The target is a DUF3060 domain-containing protein from Sphingomonas.

Target sequence: MHDFRKLAVMILAPIAASWALPAQAQTEFSGAGENSEIDCNGGTVQVEGASNTLTIRGACTGLNLTGAGNRIVIDLATKSTIQVEGADNQIRWRAPGEARPRISMTGAGNRIMREK

Starting minibinder sequence: SDEEAEKRRLRRRIRRLARALRRIAREIERRERRGDMEKARELAENYRKLAEALEELIRQLNA

Computed backbone of the complex, before any changes:
């Protein structure tokens, strides 16, 4: 009896760990002058750097950008946020149906617009 | 206090900007060594923009 309970706990522990990870996974990108494609897997993306050109897929729940002169195209989830700190960043976003992200911008010359 | 919480948030933003600036500086050097002067100049322009943002946050922290 006790040995079976120990084995059951061990089996359940990996399962519990796996479902604790997916809800708010965070993808991080750090670069300068790079062209990259990122899959956020339904989570948030943290981007730091300058002069990057990024395509971000995976129905992201958020984008946090710190940088300058970045050009980003991002696929968003129905409920999402975009936060930008920096200068002259351009973010083009898509979302399902009529959904729109909550947007917060600090700095100058940043542009955030829906891509059709 | 609320003031201390705001200062902690400012310090985190400052660290984030400083980290980004160091990375951009390293890439500028790398591009210059490779002779990619057009990209190096673009990065330098964006470096200056972020450096101005960092200076502003430091002023806010010391206000």
């Amino acid at each position: 009896m006790h040995d079976f309970r120990k084995l059951a706990v061990m089996i359940l522990a990996p399962i519990a760990a796996s479902w604790a990870l997916p809800a708010q996974a965070q993808t991080e990108f750090s670069g300068a002058g790079e062209n990259s494609e990122i899959d956020c897997n339904g989570g948030t993306v943290q981007v730091e750097g300058a002069s990057n050109t990024l395509t971000i897929r995976g129905a992201c729940t958020g984008l946090n950008l710190t940088g300058a002169g970045n050009r980003i195209v991002i696929d968003l989830a129905t409920k999402s946020t975009i936060q930008v700190e920096g200068a002259d960043n351009q973010i083009r976003w898509r979302a399902p149906g009529e959904a729109r992200p909550r947007i917060s911008m600090t700095g100058a010359g940043n542009r955030i617009m829906r891509e059709k | 206090s609320d003031e201390e919480a705001e200062k902690r948030r400012l310090r985190r933003r400052i660290r984030r900007l400083a980290r980004a600036l160091r990375r951009i500086a390293r890439e500028i050097e790398r591009r210059e060594r490779r002779g990619d002067m057009e990209k190096a100049r673009e990065l330098a322009e964006n470096y200056r923009k972020l450096a101005e943002a960092l200076e502003e946050l430091i002023r806010q922290l010391n206000a």

All structures and binding effects described here are computed predictions, and none has been measured.

Problem: In the starting binder, Glu27 on helix 1 rests against target Ala32, while Asn46 on helix 2 hydrogen-bonds to target Ser51 and touches target Ala68. What happens with the replacements Glu27Ile and Asn46Gln?

Solution: The modelled interaction gets much weaker, so the starting design remains the incumbent, the best design so far and the basis of the next variant. This variant cannot be placed reliably on the target. The longer glutamine may overshoot target Ser51, but either replacement could be responsible.

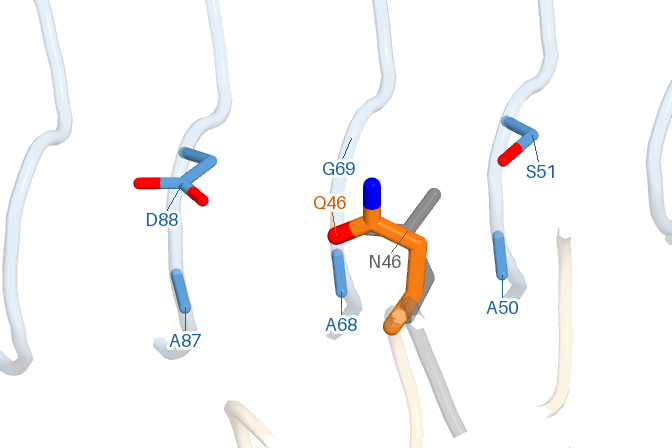
Binder Asn46Gln, with the old side chain in gray, the new one in orange, and target residues including Ser51 and Ala68 in blue. Only one of the repeated predictions is pictured each time, with dashes for its possible hydrogen bonds; the description keeps to bonds found in a majority of the models.

Problem: Binder Arg16 on helix 1 lies against target Glu48, and binder Glu42 on helix 2 hydrogen-bonds to target Ser51. How does a variant with Arg16Tyr and Glu42His fare?

Solution: It is predicted to bind far worse, and the incumbent stays. No dependable bound arrangement emerges. Removing a positive charge beside an acidic part of the target is a plausible cost, though it cannot be separated from the effect of the histidine.

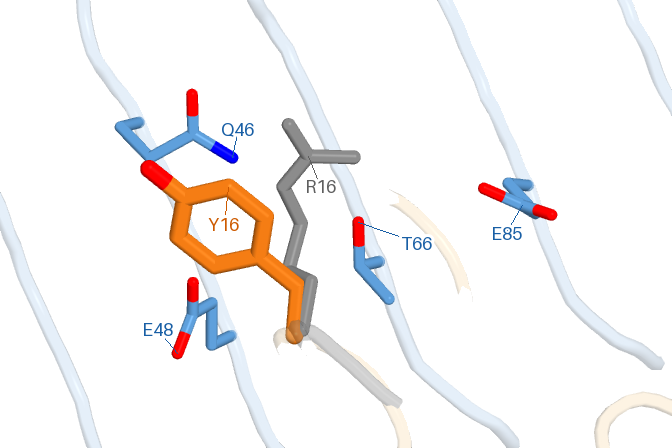
Binder Arg16Tyr, laid onto the earlier design's pose, near target Glu48, Thr66 and Glu85.

Problem: Binder Asn46 meets target Ser51 through a hydrogen bond and also contacts target Ala68. What does Asn46Leu do by itself?

Solution: The variant is a poorer predicted binder and is dropped. Its position on the target is uncertain. Leucine is close to asparagine in size but has no polar group on its side chain, which suggests that this site depends on hydrogen bonding as well as fit.

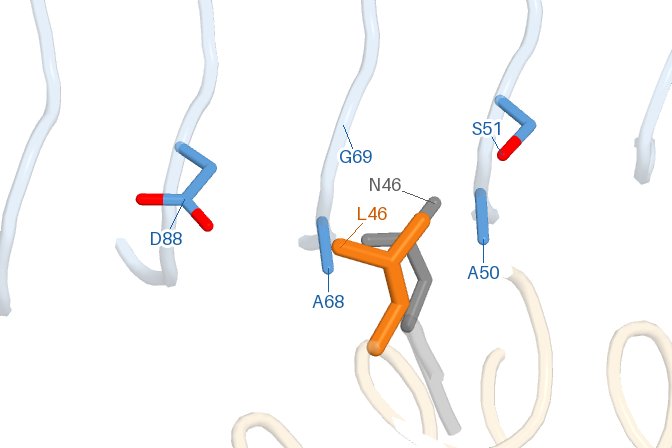
Binder Asn46Leu beside target Ala50, Ser51 and Ala68.

Problem: Binder Arg13 on helix 1 forms a salt bridge with target Glu85, which binder Leu57 on helix 2 only grazes. What follows from Arg13Ile with Leu57Gly?

Solution: Predicted binding is about the same, and neither replacement is kept. Ile13 lies against target Glu85 and Thr106, while Gly57 makes no lasting contact. Among several shifts nearby, binder Arg16 takes over the salt bridge to target Glu85, which may make Arg13 dispensable. A gain from one replacement could also be hiding a loss from the other.

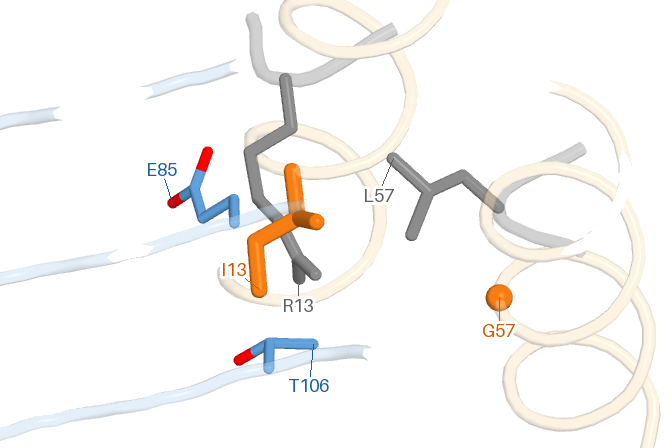
Binder Arg13Ile and Leu57Gly with target Glu85 and Thr106.

Problem: Binder Ala20 on helix 1 makes only faint contact with target Gly49. What is the effect of Ala20Val?

Solution: The modelled interaction gets stronger, and this variant becomes the incumbent. Val20 sits against target Glu48 and Gly49, although binder Leu17 loses its packing with target Thr66. Glycine has no side chain and leaves the strand surface open, so the extra methyl groups of valine probably fill space that alanine leaves empty.

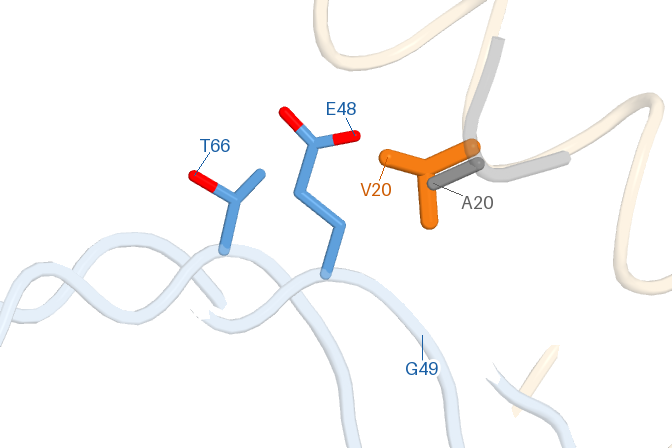
Binder Ala20Val with target Glu48, Gly49 and Thr66.

Problem: Binder Lys49 on helix 2 lies along the target loop residues Ala87 and Asp88, forming a salt bridge with the aspartate. How does Lys49Trp compare?

Solution: It makes a far poorer predicted binder, so Lys49 stays. Trp49 still touches target Ala87 but loses both the contact and the salt bridge with target Asp88. A large neutral ring apparently cannot make up for the charge pair at this loop.

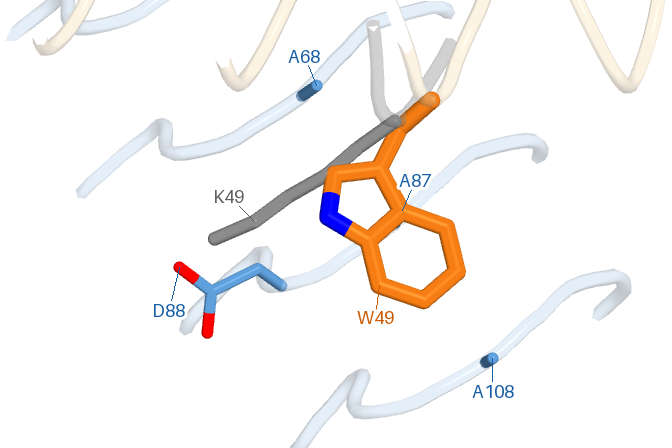
Binder Lys49Trp near target Ala68, Ala87 and Asp88.

Problem: On binder helix 2, Asn46 engages target Ser51 and Ala68, and Leu50 covers target Gly67. What comes of Asn46Val together with Leu50Ile?

Solution: The variant is predicted to bind much worse and is set aside. It finds no well-defined place on the target. Valine cannot supply the side-chain hydrogen bond to target Ser51, and both new residues branch close to the backbone, which tends to suit helices less well. Either effect may contribute.

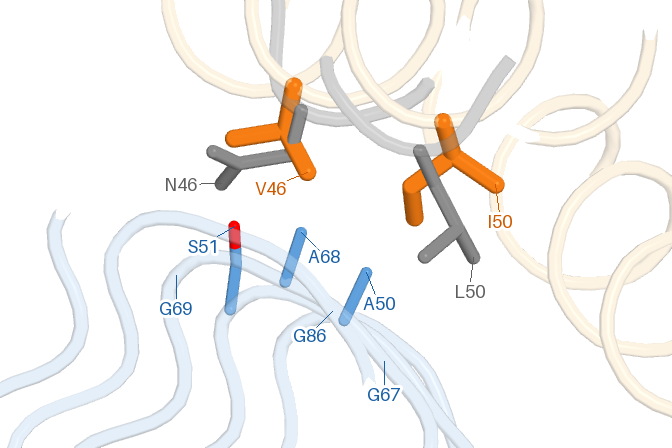
Binder Asn46Val and Leu50Ile with target Ser51, Gly67, Ala68 and their neighbours.

Problem: Binder Glu27 touches target Ala32, while binder Lys49 contacts target Ala87 and pairs with target Asp88. What do Glu27Pro and Lys49Gln do together?

Solution: The modelled interaction gets weaker, and the incumbent holds. Pro27 still touches target Ala32, and Gln49 stays against target Ala87 but exchanges the salt bridge with target Asp88 for a hydrogen bond. Binder Glu42 and Asn46 gain hydrogen bonds to the target, without making up the difference. The lost charge is a likely cost, as is proline's tendency to disturb a helix.

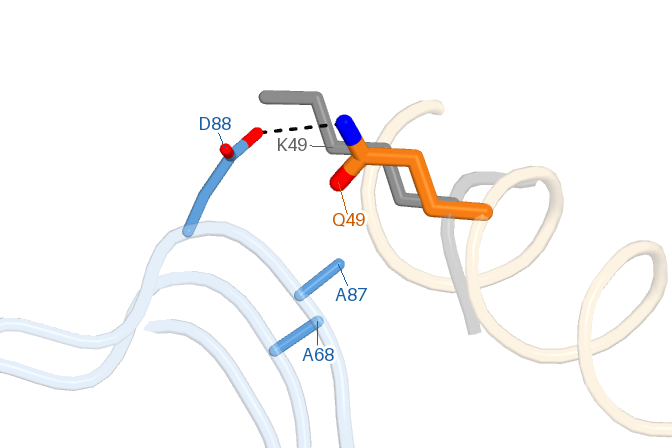
Binder Lys49Gln beside target Ala68, Ala87 and Asp88.

Problem: Binder Ile24 on helix 1 rests on target Ala50, and binder Asn46 meets target Ser51 and Ala68. Where do Ile24Pro and Asn46Val lead?

Solution: The result is a much poorer predicted binder, which is discarded. Its contacts cannot be assigned with confidence. Proline lacks the backbone NH that a mid-helix residue normally donates, and valine removes the amide at position 46, so both may do harm.

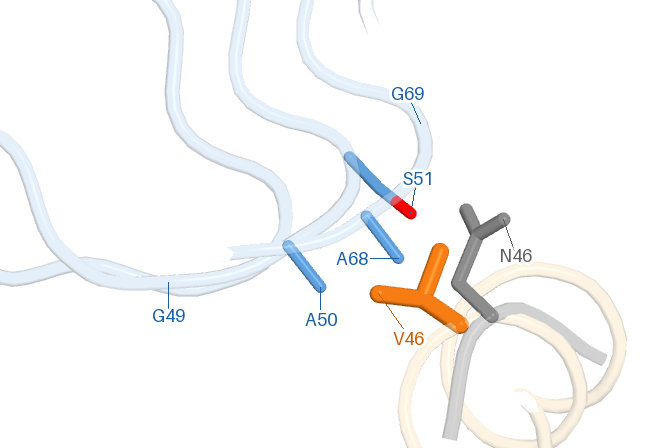
Binder Asn46Val, laid onto the earlier design's pose, near target Ala50, Ser51 and Ala68.

Problem: In the incumbent, binder Arg13 forms a salt bridge with target Glu85, and binder Arg16 leans on target Thr66. What happens with Arg13His and Arg16Gln?

Solution: The modelled interaction gets far weaker, and both arginines stay. His13 hydrogen-bonds to target Glu85, and Gln16 to target Glu48 and Thr66. Yet neither position now offers a dependable positive charge. Neutral hydrogen bonds seem a poor substitute for a salt bridge on these acidic strands.

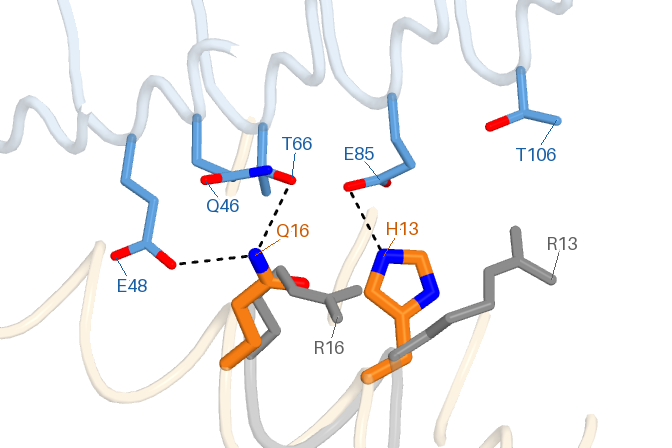
Binder Arg13His and Arg16Gln with target Glu48, Thr66 and Glu85.

Problem: Binder Lys49 pairs with target Asp88 and touches target Ala87, while its neighbour Leu50 lies over target Gly67. How does the design respond to Lys49Tyr and Leu50Arg?

Solution: It is predicted to bind far worse, leaving the incumbent in place. The modelled complex is too uncertain to show new contacts. Tyrosine removes the charge facing target Asp88, and arginine may force a long, charged side chain onto a flat patch better suited to a nonpolar one.

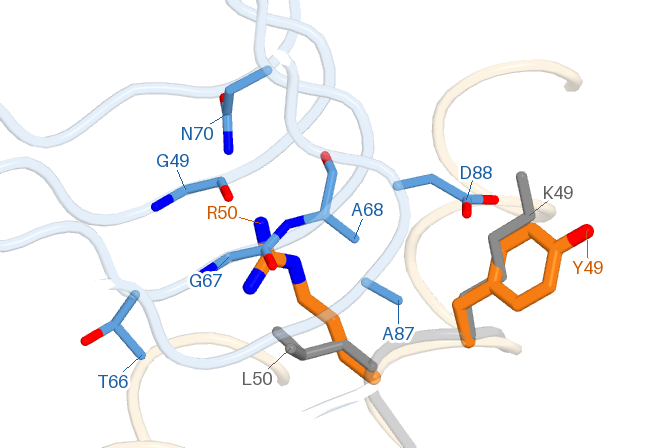
Binder Lys49Tyr and Leu50Arg, laid onto the earlier design's pose, near target Gly67, Ala68, Ala87 and Asp88.

Problem: Suppose binder Arg13, the salt-bridge partner of target Glu85, changes alone. What does Arg13Ser do?

Solution: The modelled interaction is essentially unchanged, and the incumbent is retained. Ser13 hydrogen-bonds to target Glu85, and binder Arg16 leaves target Thr66 to form the salt bridge instead. This supports the idea that the glutamate needs a positive partner, which either position can supply.

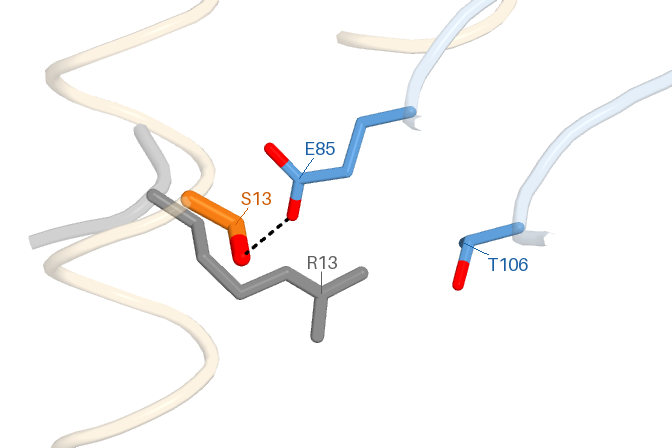
Binder Arg13Ser with target Glu85 and Thr106.

Problem: Binder Arg13 pairs with target Glu85, and further along helix 1, Arg23 lies against target Ser30 and Gly31, hydrogen-bonding to the serine. What is the result of Arg13Ile with Arg23Lys?

Solution: The variant is a far better predicted binder and becomes the incumbent. Ile13 contacts target Glu85 and Thr106, binder Arg16 picks up the salt bridge to that glutamate, and binder Arg9 gains a hydrogen bond to the threonine. Lys23 keeps the hydrogen bond to target Ser30 and adds a salt bridge with target Glu48. The extra packing and the new charge pair may both help, but neither replacement is tested alone.

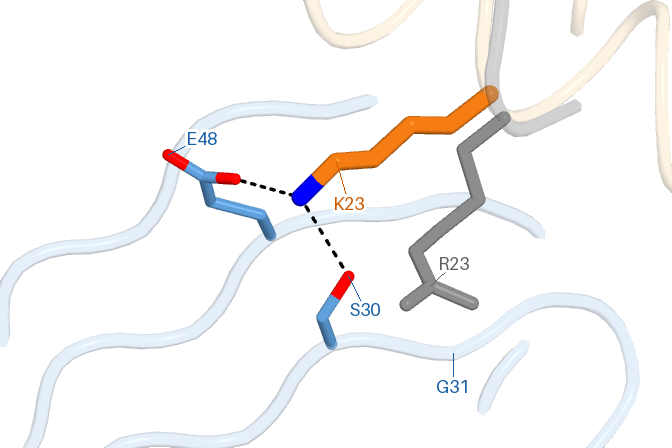
Binder Arg23Lys with target Ser30, Gly31 and Glu48.

Problem: Binder Ile24 sits on target Ala50, and binder Glu27 on target Ala32. What do Ile24Val and Glu27Ala bring?

Solution: The modelled interaction gets stronger, and both replacements are carried forward. Val24 still rests on target Ala50, while Ala27 only brushes target Ala32. No new contact explains the gain. Smaller side chains may fit this surface more easily, or losing a negative charge may help near an acidic target.

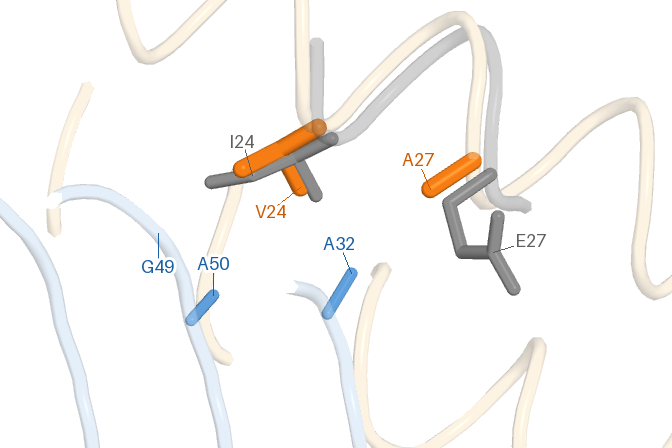
Binder Ile24Val and Glu27Ala with target Ala32, Gly49 and Ala50.

Problem: Binder Ile13 now lies against target Glu85 and Thr106. How does Ile13Met fare?

Solution: This variant is predicted to bind worse, so the isoleucine stays. Met13 touches the same two residues. Binder Leu17 and Ala53 gain contacts, but binder Leu50 parts from target Gly86, and binder Leu57 from target Thr106. The longer side chain may shift how helix 2 sits, though the contacts give no clear cause.

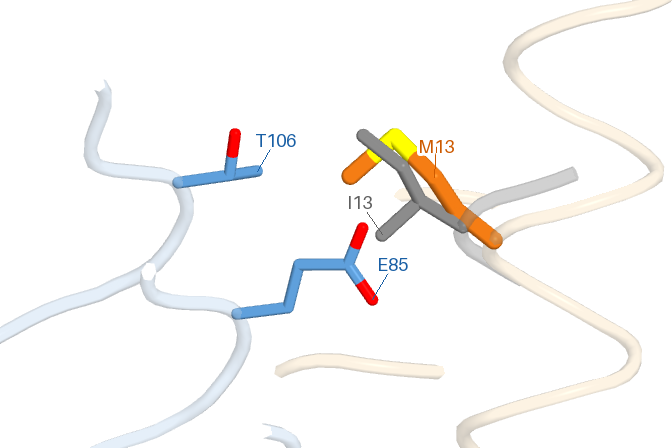
Binder Ile13Met with target Glu85 and Thr106.

Problem: Binder Ile13 contacts target Glu85 and Thr106, while Arg31, near the end of helix 1, hydrogen-bonds to the backbone of target Ala32 and Gly33. What follows from Ile13Phe and Arg31Gln?

Solution: The modelled interaction gets much weaker, and neither is kept. Phe13 lies on target Gln83 and Glu85, leaving Thr106, and Gln31 has no consistent partner on the target. Binder Leu50 again loses target Gly86. The bulky ring, the missing backbone hydrogen bonds or both could account for the loss.

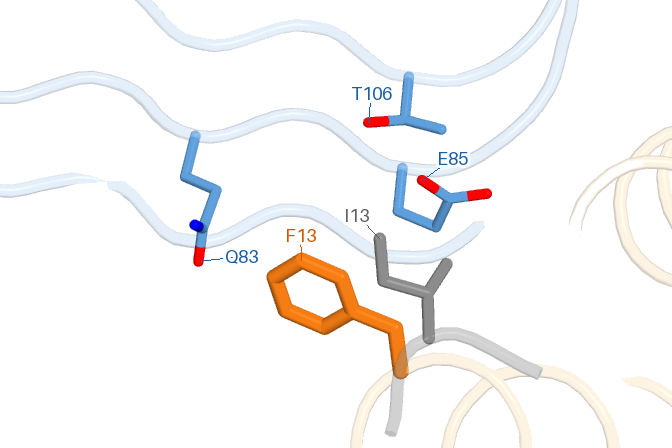
Binder Ile13Phe with target Gln83, Glu85 and Thr106.

Problem: Binder Leu17 on helix 1 only skims target Thr66, Glu85 and Gly86, and binder Val20 sits against target Glu48, Gly49 and Thr66. What happens with Leu17Phe and Val20Ala?

Solution: A far poorer predicted binder results, and the incumbent stands. Phe17 presses on all three residues that leucine skims, but binder Leu50 loses target Ala68. Ala20 touches target Glu48 and hydrogen-bonds to it through its own backbone, yet no longer covers target Gly49 or Thr66. Given the earlier gain from Ala20Val alone, removing the valine is probably a substantial part of the cost.

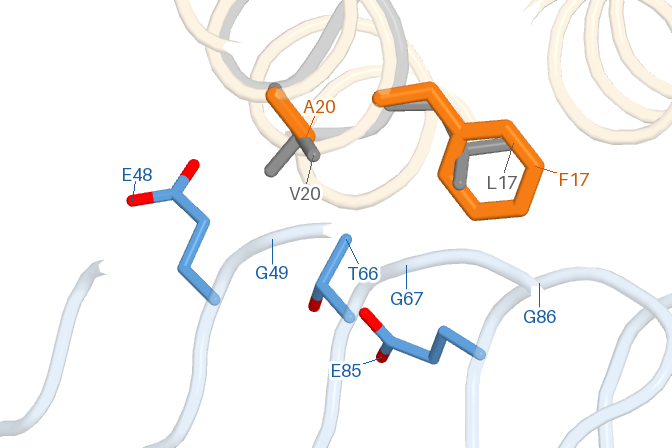
Binder Leu17Phe and Val20Ala with target Glu48, Gly49, Thr66, Glu85 and Gly86.

Problem: Binder Leu17 lightly touches target Thr66, Glu85 and Gly86, and binder Lys49 pairs with target Asp88. What does Leu17Phe do alongside Lys49Arg?

Solution: Predicted binding stays about level, and the incumbent is kept. Phe17 again lies against its three target neighbours, with binder Leu50 again losing target Ala68. Arg49 preserves the salt bridge to target Asp88. Unless their effects cancel, both replacements are tolerated, which points further to Val20Ala as the trouble in the previous variant.

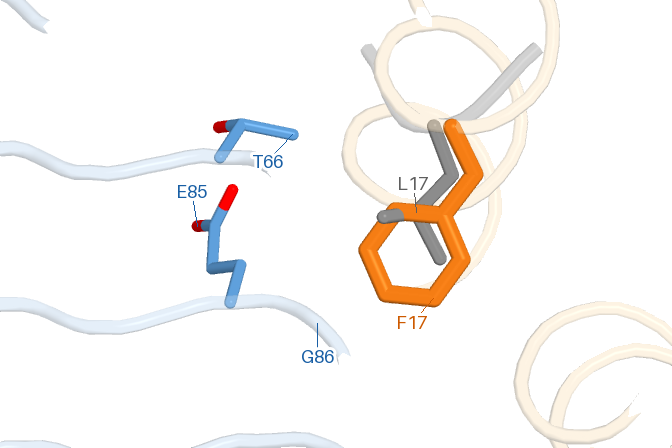
Binder Leu17Phe with target Thr66, Glu85 and Gly86.

The best design overall carries Arg13Ile, Ala20Val, Arg23Lys, Ile24Val and Glu27Ala. It is predicted to bind far better than the start, with a confidently modelled interface.

Final sequence: SDEEAEKRRLRRIIRRLARVLRKVARAIERRERRGDMEKARELAENYRKLAEALEELIRQLNA

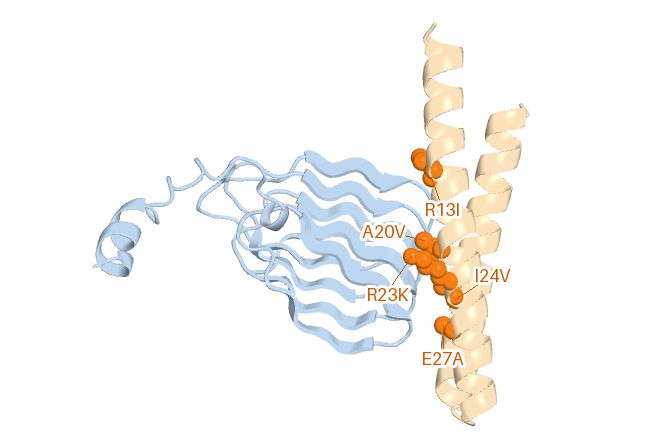
The whole final complex, with the target in pale blue, the binder in pale orange, and the side chains that differ from the start as orange spheres.

The predictions favor a binder that meets this target's acidic residues with positive charges: Arg16 at target Glu85, Arg19 and Lys23 at target Glu48, and lysine or arginine at position 49 for target Asp88. Over the target's glycine- and alanine-rich strands, they favor moderately sized nonpolar side chains, namely binder Val20, Val24, Leu43 and Leu50. Binder Ile13 and Leu57 extend this packing to target Thr106, and alanine suffices at position 27. Hydrogen bonds from binder Asn46 to target Ser51, and from binder Arg31 to the target backbone, appear worth preserving.

The predictions disfavor alanine at binder position 20, methionine at 13, replacing Asn46 and removing the charge at 49. Less certainly, because the evidence comes from paired replacements, they also argue against prolines in helix 1, phenylalanine at 13, a charge at 50, and leaving both 13 and 16 neutral.